Client: Which surface does this nanobody cover on its target, the HPr family phosphocarrier protein from a Planctomycetota bacterium?

Target sequence: MEVERTVTVSNKYGLHARASTVLVKTATQYESDVRLGREGGDDFVDAKSILGIMSMGAECGANLCLKAEGADATDALDAISDLFKRKFDEE

Starting binder: QVQLQESGGGLVQAGGSLRLSCAASGSISSDILMGWYRQAPGKQRELVAVILGGSTVYADSVKGRFTISRDNAKNTVYLQMDSLRPEDTAVYYCNALDWVRDLPEYWGQGTQVTVSS

Predicted starting complex, target first:
């Protein structure tokens, strides 16, 4: 069962090294596969891969699509959506 | 505590090459994310390249021209910059982060790269 969410990057520096690390650490707490891509795009990266996330170069203002598949997929996306709402605790 | 020391910056003509080095000192776990960022006057600091283990990621603006590498024995990361352009002019910063542990990021002091047209 696949769950999807749309989130917006609202922290000042976007998915730079620290924010990407926090995202990976959160995603790896869940068994589900979690993927991240630009809204409307075809290229998704593994949200459990620090290098994958950073390769997107998502800046502040970017709209992203989260996808999760697994028994805890909803919990995973709830936790990750919360990170974006809190701006990765960067302000 | 980790300290990062960059070297290799300077003035070069467009089309030229430079090689930056960043030596890390102190106690560093074996799996750290190291990389290069740059900041031009009036612009935000941006990613140039990162390396973790044998894997690398490059900003689109530098792919095919810049190469990041690491000497694990010396805890030193290198940035080979070829086919330099005036828009590559910036202060280049070395960065290290232990992405497995939630440790503070470490930044070097920066080295100036100036590419004349």
């Amino acid at each position: 069962m696949e769950v999807e969410r749309t989130v917006t990057v609202s922290n000042k520096y976007g998915l730079h090294a620290r924010a990407s690390t926090v995202l990976v650490k959160t995603a790896t707490q869940y068994e589900s596969d979690v993927r991240l891509g630009r809204e409307g795009g075809d290229d998704f990266v593994d949200a459990k891969s620090i290098l994958g996330i950073m390769s997107m170069g998502a800046e502040c203002g970017a709209n992203l699509c989260l996808k999760a598949e697994g028994a805890d997929a909803t919990d995973a996306l709830d936790a990750i959506s919360d990170l974006f709402k809190r701006k990765f605790d960067e302000e | 505590q980790v300290q990062l020391q960059e070297s290799g910056g300077g003035l070069v003509q467009a089309g030229g090459s430079l090689r930056l080095s960043c030596a890390a000192s102190g106690s560093i776990s074996s799996d750290i994310l190291m990389g290069w960022y740059r900041q031009a006057p009036g612009k935000q600091r941006e990613l140039v390249a990162v390396i973790l283990g044998g894997s690398t990621v490059y900003a689109d603006s530098v792919k095919g021209r810049f190469t990041i590498s690491r000497d694990n024995a010396k805890n030193t990361v290198y940035l080979q910059m070829d086919s330099l352009r005036p828009e590559d002019t910036a202060v280049y910063y070395c960065n290290a982060l232990d992405w497995v542990r939630d440790l503070p990021e470490y930044w070097g002091q920066g080295t100036q790269v100036t590419v004349s047209s």

Consultant: It covers a mostly helical patch, where target Ala17, Thr21, Val24, Ile50, Leu51 and Met54 form a largely nonpolar surface bordered by Arg18, Lys25 and Ser55. The structures and binding effects described here may be plausible, but all are computed, not measured. Numbering is sequential along each chain and follows no antibody scheme.

Client: Take binder Leu97 to Arg and Arg101 to Ser, both in CDR3. Leu97 rests on target Ala17 and Thr21, while Arg101 grazes target Lys25.

Consultant: This candidate is a poorer predicted binder, so the start remains the running best. It has no reliable placement on the target. Arg97 may be unwelcome on a nonpolar patch beside positively charged target Arg18, but the two swaps cannot be separated.

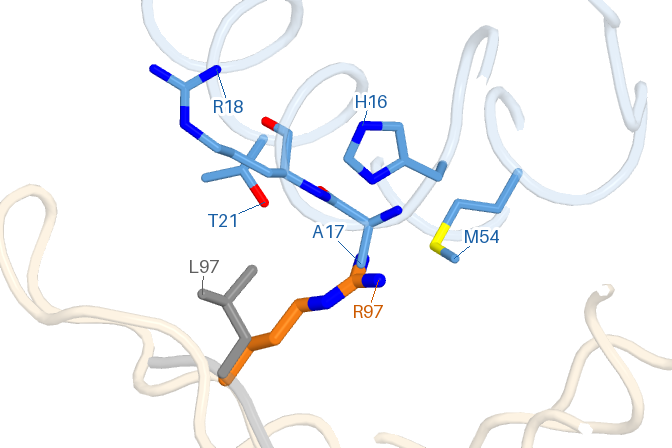
Leu97 to Arg, overlaid on the earlier pose, with the old side chain gray, the new orange, and target residues including Ala17, Arg18 and Thr21 blue. The close-ups each come from a single predicted structure, whose polar contacts are dashed; the description keeps to bonds found in a majority of the models.

Client: What about Ile32 to Thr in CDR1 and Leu103 to Glu in CDR3? Neither old residue touches the target consistently.

Consultant: Predicted affinity increases, and both swaps enter the running best. The new residues make no lasting contact either, so the contacts do not explain the gain.

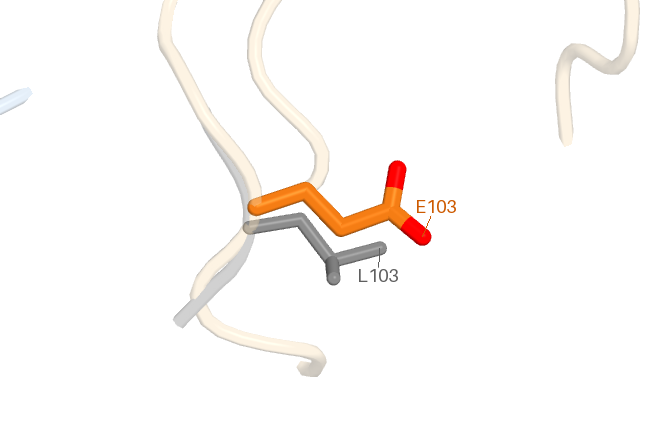
Leu103 to Glu, with no target residue near enough to draw.

Client: And Leu52 to Tyr in CDR2 with Asp102 to Tyr in CDR3? Leu52 lies against target Leu51, and Asp102 brushes target Lys25.

Consultant: The pair is computed to be unfavorable and is dropped. Tyr102 leans on target Lys25 and binder Leu97 picks up target Thr21, but Tyr52 hardly reaches target Leu51. Loosening that leucine pairing may cost more than the additions return.

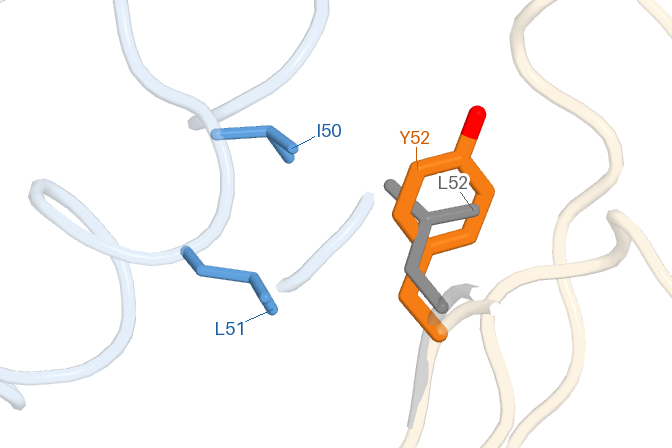
Leu52 to Tyr beside target Ile50 and Leu51.

Client: Binder Leu33, in CDR1, sits on target Ala17 and Met54, and binder Ser55, in CDR2, skims target Leu51. How do Leu33 to Arg and Ser55 to Asp fare?

Consultant: Predicted affinity decreases sharply, and neither is kept. No dependable pose emerges. A likely difficulty is that charged groups must shed water to lie against these nonpolar residues.

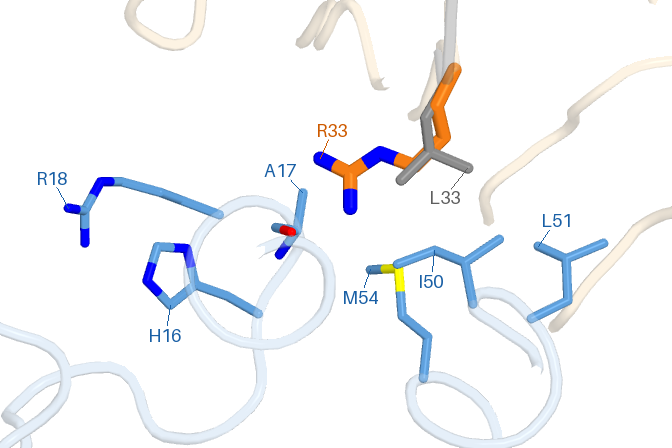
Leu33 to Arg, overlaid on the earlier pose, near target Ala17, Ile50 and Met54.

Client: Suppose Leu33 to Met, at that same spot, comes with Glu105 to Tyr in CDR3. Glu105 lies along target Arg18.

Consultant: That makes a poorer predicted binder, leaving the running best unchanged. Its placement is uncertain. Methionine is nonpolar but more flexible than leucine, and tyrosine removes a negative charge beside an arginine; either could matter.

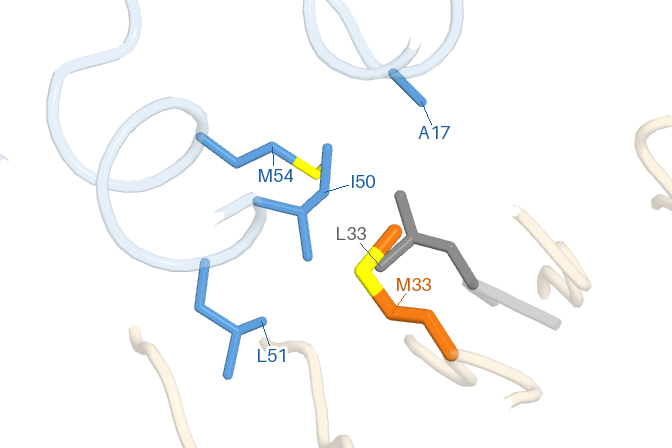
Leu33 to Met among target Ala17, Ile50, Leu51 and Met54.

Client: How about Val57 to Ile in CDR2 with Arg101 to Pro? Val57 touches target Leu51 and Ser55, while Arg101 now has no regular partner.

Consultant: Predicted affinity decreases, so both are set aside. The binding geometry is unresolved. Isoleucine might crowd a snug site, or proline might bend CDR3 awkwardly.

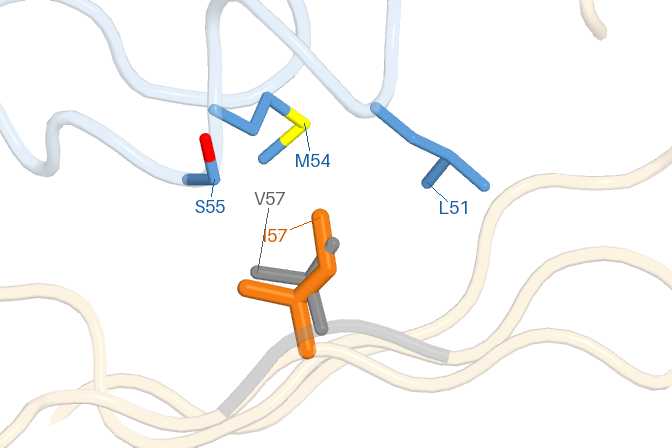
Val57 to Ile near target Leu51, Met54 and Ser55.

Client: What does Leu33 to His do alone, replacing the leucine on target Ala17 and Met54?

Consultant: It is computed to be unfavorable, and Leu33 stays. There is no trustworthy pose, but here the loss belongs to a single swap. A flat, polar ring probably suits this greasy surface less than a branched hydrocarbon does.

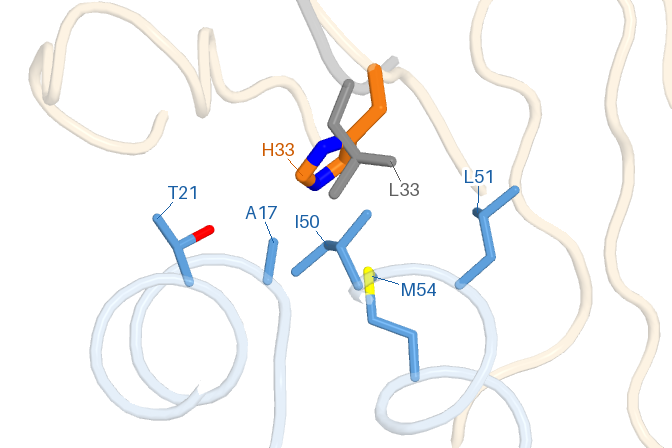
Leu33 to His near target Ala17, Thr21, Ile50 and Met54.

Client: Consider Leu33 to Val and Leu52 to Met. The first leucine meets target Ala17 and Met54, the second target Leu51.

Consultant: Predicted affinity is about the same, so the running best stands. Val33 keeps target Met54 but loses Ala17, while Met52 spans target Ile50 and Leu51. The longer side chain may offset the shorter, with both still nonpolar.

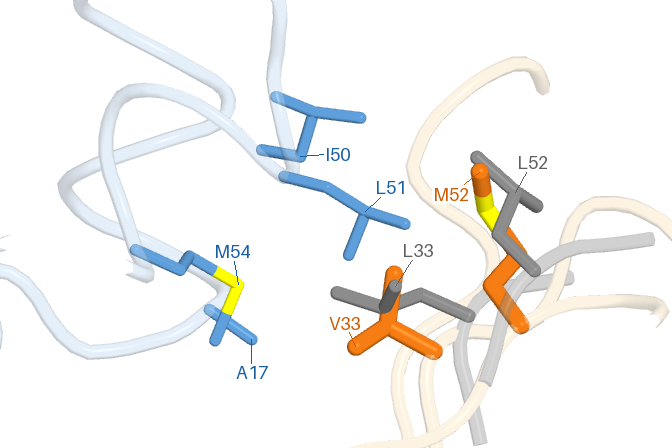
Leu33 to Val and Leu52 to Met against target Ala17, Ile50, Leu51 and Met54.

Client: What of Leu97 to Tyr and Trp99 to Tyr in CDR3? Leu97 currently contacts target Ala17 and Arg18. Trp99 covers target Thr21, Val24 and Ile50, and its backbone hydrogen-bonds to target Lys25.

Consultant: This candidate is a better predicted binder and becomes the running best. Tyr97 stretches across target Ala17, Arg18 and Thr21, while Tyr99 retains only target Thr21 and the backbone bond. Binder Trp107 gains target His16, and binder Glu105 nears the like-charged target Glu90. Broader coverage at 97 plausibly helps, though this pair alone cannot show that.

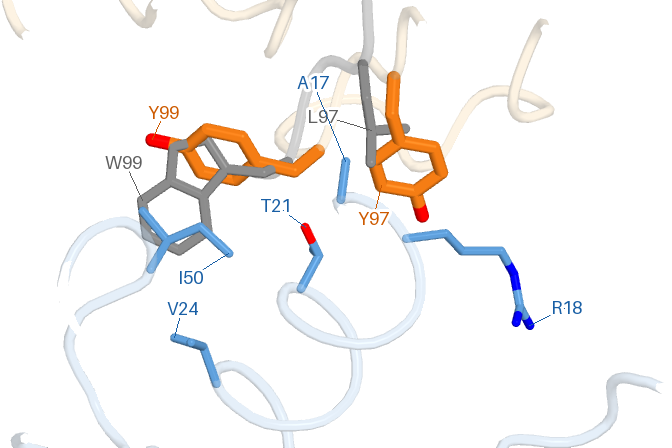
Leu97 to Tyr and Trp99 to Tyr with target Ala17, Arg18, Thr21, Val24 and Ile50.

Client: Leu33 now touches target Ala17, Ile50 and Met54, and CDR3's Val100 just reaches target Lys25. What follows from Leu33 to Thr and Val100 to Pro?

Consultant: Predicted affinity decreases, and the pair is discarded. Thr33 holds only target Ala17, Pro100 has no stable contact, and binder Tyr99 loses its backbone bond to target Lys25. Thinner nonpolar packing and a constrained loop could both contribute.

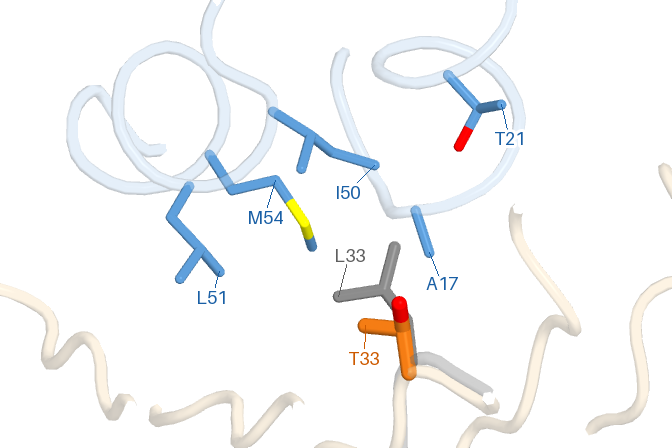
Leu33 to Thr near target Ala17, Ile50 and Met54.

Client: And Tyr97 to Ser with Glu105 to Trp? Tyr97 covers target Ala17, Arg18 and Thr21. Glu105 hydrogen-bonds to target His16 and rests on target Arg18, close to Glu90.

Consultant: The result is a far poorer predicted binder, which is not retained. Ser97 makes no sustained contact, and Trp105 takes over the tyrosine's partners. Binder Leu52 gains target Leu51, but binder Leu33 loses target Ala17, and binder Arg45 and Trp107 lose target Tyr13. Apparently a ring supplied from elsewhere cannot replace the earlier arrangement.

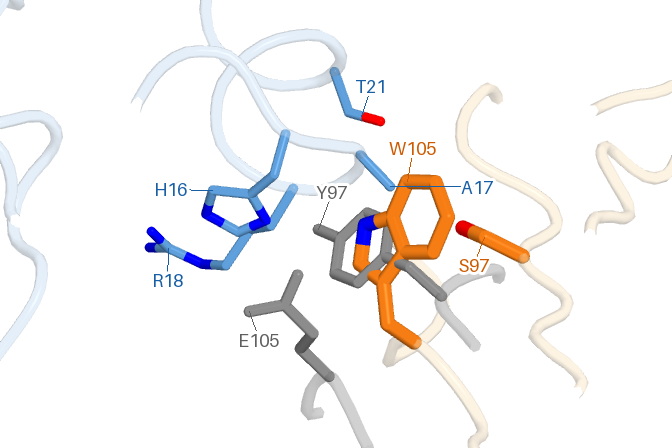
Tyr97 to Ser and Glu105 to Trp by target His16, Ala17, Arg18 and Thr21.

Client: In CDR2, how do Ser55 to Ile and Val57 to Trp compare? Binder Ser55 grazes target Leu51, and Val57 sits against target Leu51 and Ser55.

Consultant: They are computed to be strongly unfavorable, so the running best holds. The candidate cannot be placed with confidence. Tryptophan may simply be too large for the space valine fills.

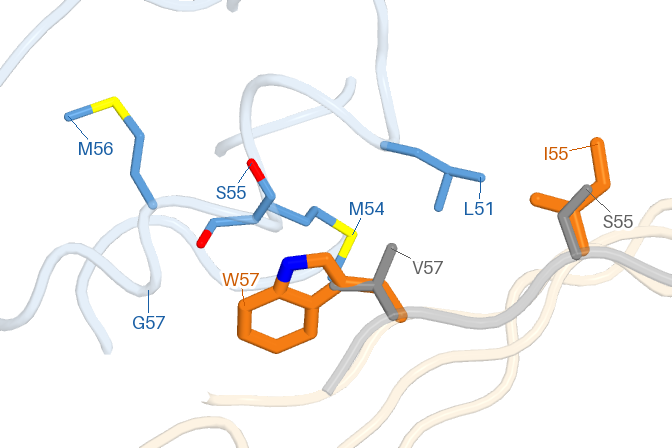
Binder Ser55 to Ile and Val57 to Trp near target Leu51, Met54 and Ser55.

Client: What if Ser55 to Ile, beside target Leu51, accompanies Tyr97 to Glu, replacing the ring over target Ala17, Arg18 and Thr21?

Consultant: Predicted affinity decreases greatly, and neither carries forward. The binder adopts a different pose, with Ile55 on target Lys25 and Glu97 only skirting target His16, Ala17 and Arg18. An opposite charge near that arginine seems no substitute for packing, although Ile55 may share responsibility.

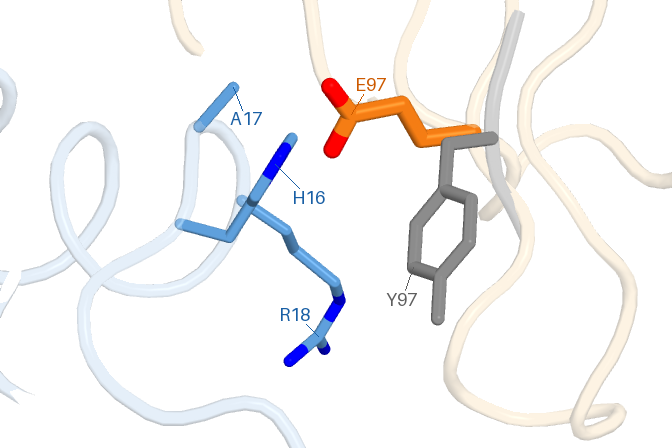
Tyr97 to Glu, with the old binder overlaid on the new pose, near target His16, Ala17 and Arg18.

Client: Tyr99 touches target Thr21 and bonds through its backbone to target Lys25. What about Tyr99 to Trp by itself?

Consultant: Restoring tryptophan is computed to be favorable, giving a new running best. Trp99 keeps both interactions and adds target Ile50, probably through its larger ring, and binder Glu105 is no longer close to target Glu90. This also implies that Tyr97 drove the gain when the two tyrosines arrived together.

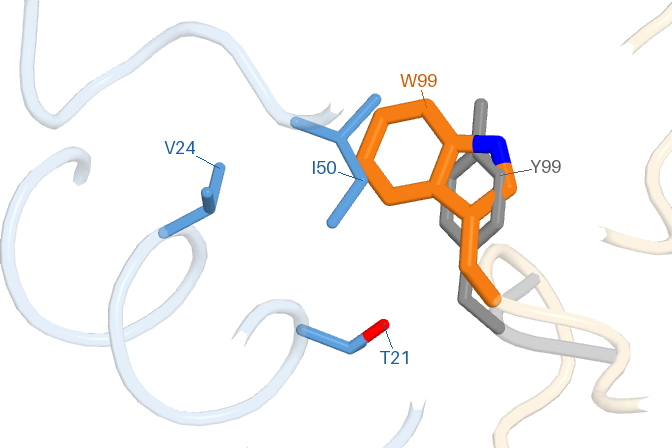
Tyr99 to Trp beside target Thr21, Val24 and Ile50.

Client: Take Val50 to Leu and Val57 to Phe in CDR2. Val50 meets target Met54, and Val57 meets target Leu51 and Ser55.

Consultant: This is a much poorer predicted binder, so both valines stay. Leu50 adds target Leu51, but Phe57 loses it. Although binder Glu105 gains target Ala17, binder Leu33 loses target Ala17 and Ile50, and binder Tyr37 loses its packing against target His16. The added bulk may pry neighboring contacts apart.

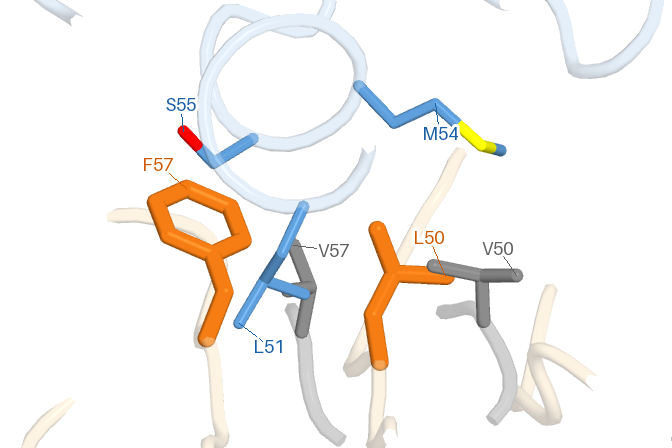
Val50 to Leu and Val57 to Phe against target Leu51, Met54 and Ser55.

Client: How about Leu52 to Phe and Val100 to Thr? Here Leu52 lightly contacts target Ile50 and Leu51, and Val100's backbone bonds to target Lys25.

Consultant: Predicted affinity decreases steeply, and the running best is unchanged. Phe52 merely brushes target Leu51, and Thr100 loses the bond. Binder Leu33 leaves target Met54, while binder Glu105 again approaches target Glu90. Like tyrosine, phenylalanine may fit badly at 52, though neither appears as a lone swap.

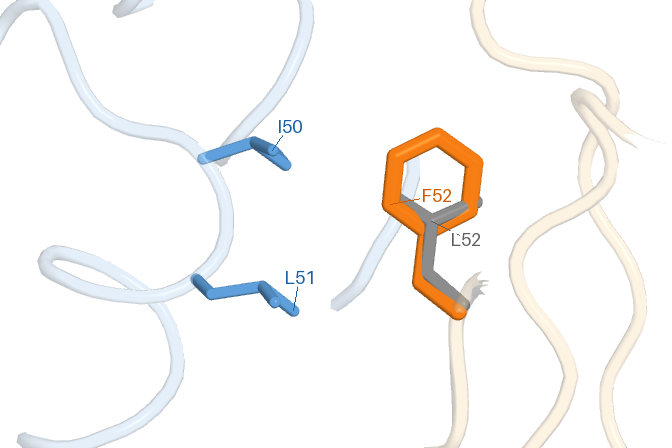
Leu52 to Phe beside target Ile50 and Leu51.

Client: And Leu33 to Ile with Tyr97 to Phe? Leu33 lies on target Ala17, Ile50 and Met54, and Tyr97 on target Ala17, Arg18 and Thr21.

Consultant: Together they give a better predicted binder, which becomes the running best. Both keep the same partners, so the contacts leave the gain unexplained. Shifted branching at 33 might fit more closely, or removing the hydroxyl at 97 might make the ring easier to bury.

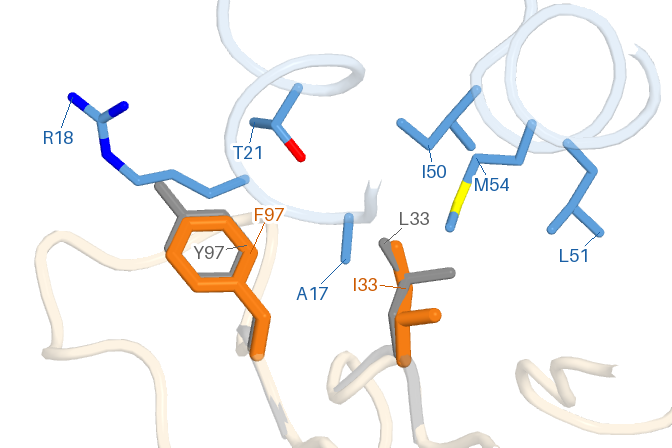
Leu33 to Ile and Tyr97 to Phe with target Ala17, Arg18, Thr21, Ile50 and Met54.

Client: What happens with Val57 to Met and Glu105 to Gln? Val57 rests on target Leu51 and Ser55, and Glu105 hydrogen-bonds to target His16.

Consultant: The pair is computed to be highly unfavorable and is dropped. Met57 keeps valine's partners, but Gln105 loses the bond and only grazes target Ala17. Binder Tyr37 loses target His16 and its bond to the Ala17 backbone. Binder Ile33 trades target Ala17 for Leu51, and binder Trp99 gains target Val24. Disruption around target His16 seems the likely cost, and either swap could cause it.

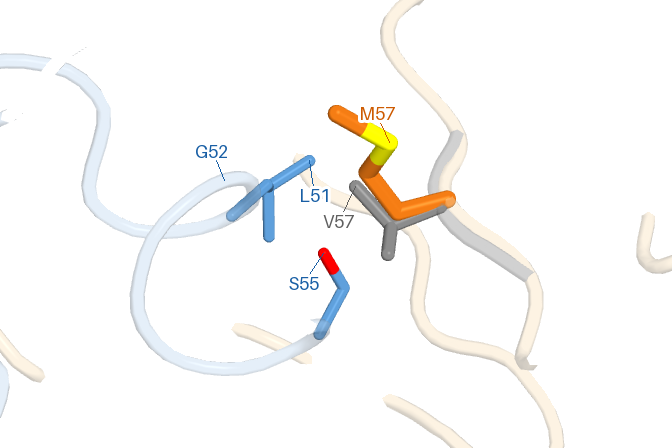
Val57 to Met, with the old binder overlaid on the new pose, near target Leu51, Gly52 and Ser55.

Client: Which candidate is best overall?

Consultant: The one carrying Ile32 to Thr, Leu33 to Ile, Leu97 to Phe and Leu103 to Glu. It is a far better predicted binder than the start, with a confidently modelled interface.

Its sequence: QVQLQESGGGLVQAGGSLRLSCAASGSISSDTIMGWYRQAPGKQRELVAVILGGSTVYADSVKGRFTISRDNAKNTVYLQMDSLRPEDTAVYYCNAFDWVRDEPEYWGQGTQVTVSS

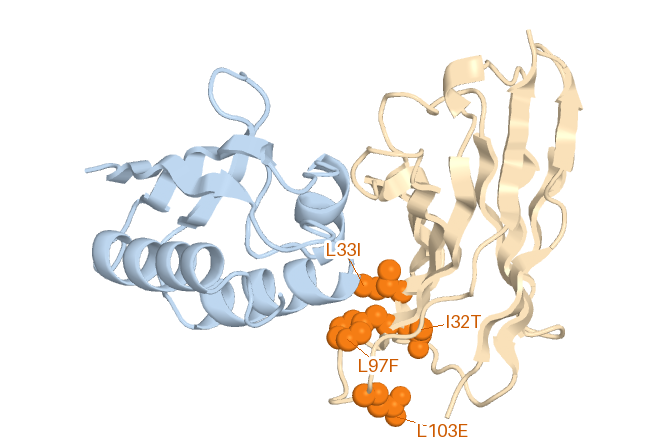
The whole final complex, with the target pale blue, the binder pale orange and side chains that differ from the start as orange spheres.

Client: So what does this target want from a binder?

Consultant: The predictions favor aromatic rings in CDR3: Phe97 over target Ala17, Arg18 and Thr21, and Trp99 on target Thr21 and Ile50, with its backbone bonded to Lys25. They also favor compact, branched nonpolar residues: Ile33 against target Ala17, Ile50 and Met54, with binder Leu47, Val50, Leu52 and Val57 around target Leu51 and Met54.

Nearby, they support keeping binder Glu105 bonded to target His16 and binder Tyr37 bonded to the target's Ala17 backbone. The binder's framework completes the surface, with Arg45 and Trp107 on target Tyr13 and Gln44 on target Cys60, though no swap tests these.

They disfavor polar or charged residues at binder position 33, small or charged ones at 97, rings at 52, extra bulk at 50 and 57, proline at 100 or 101, and replacing Glu105. Most of those cautions come from paired swaps, so the evidence is firmest for avoiding histidine at 33, choosing a ring over leucine at 97, and keeping tryptophan at 99.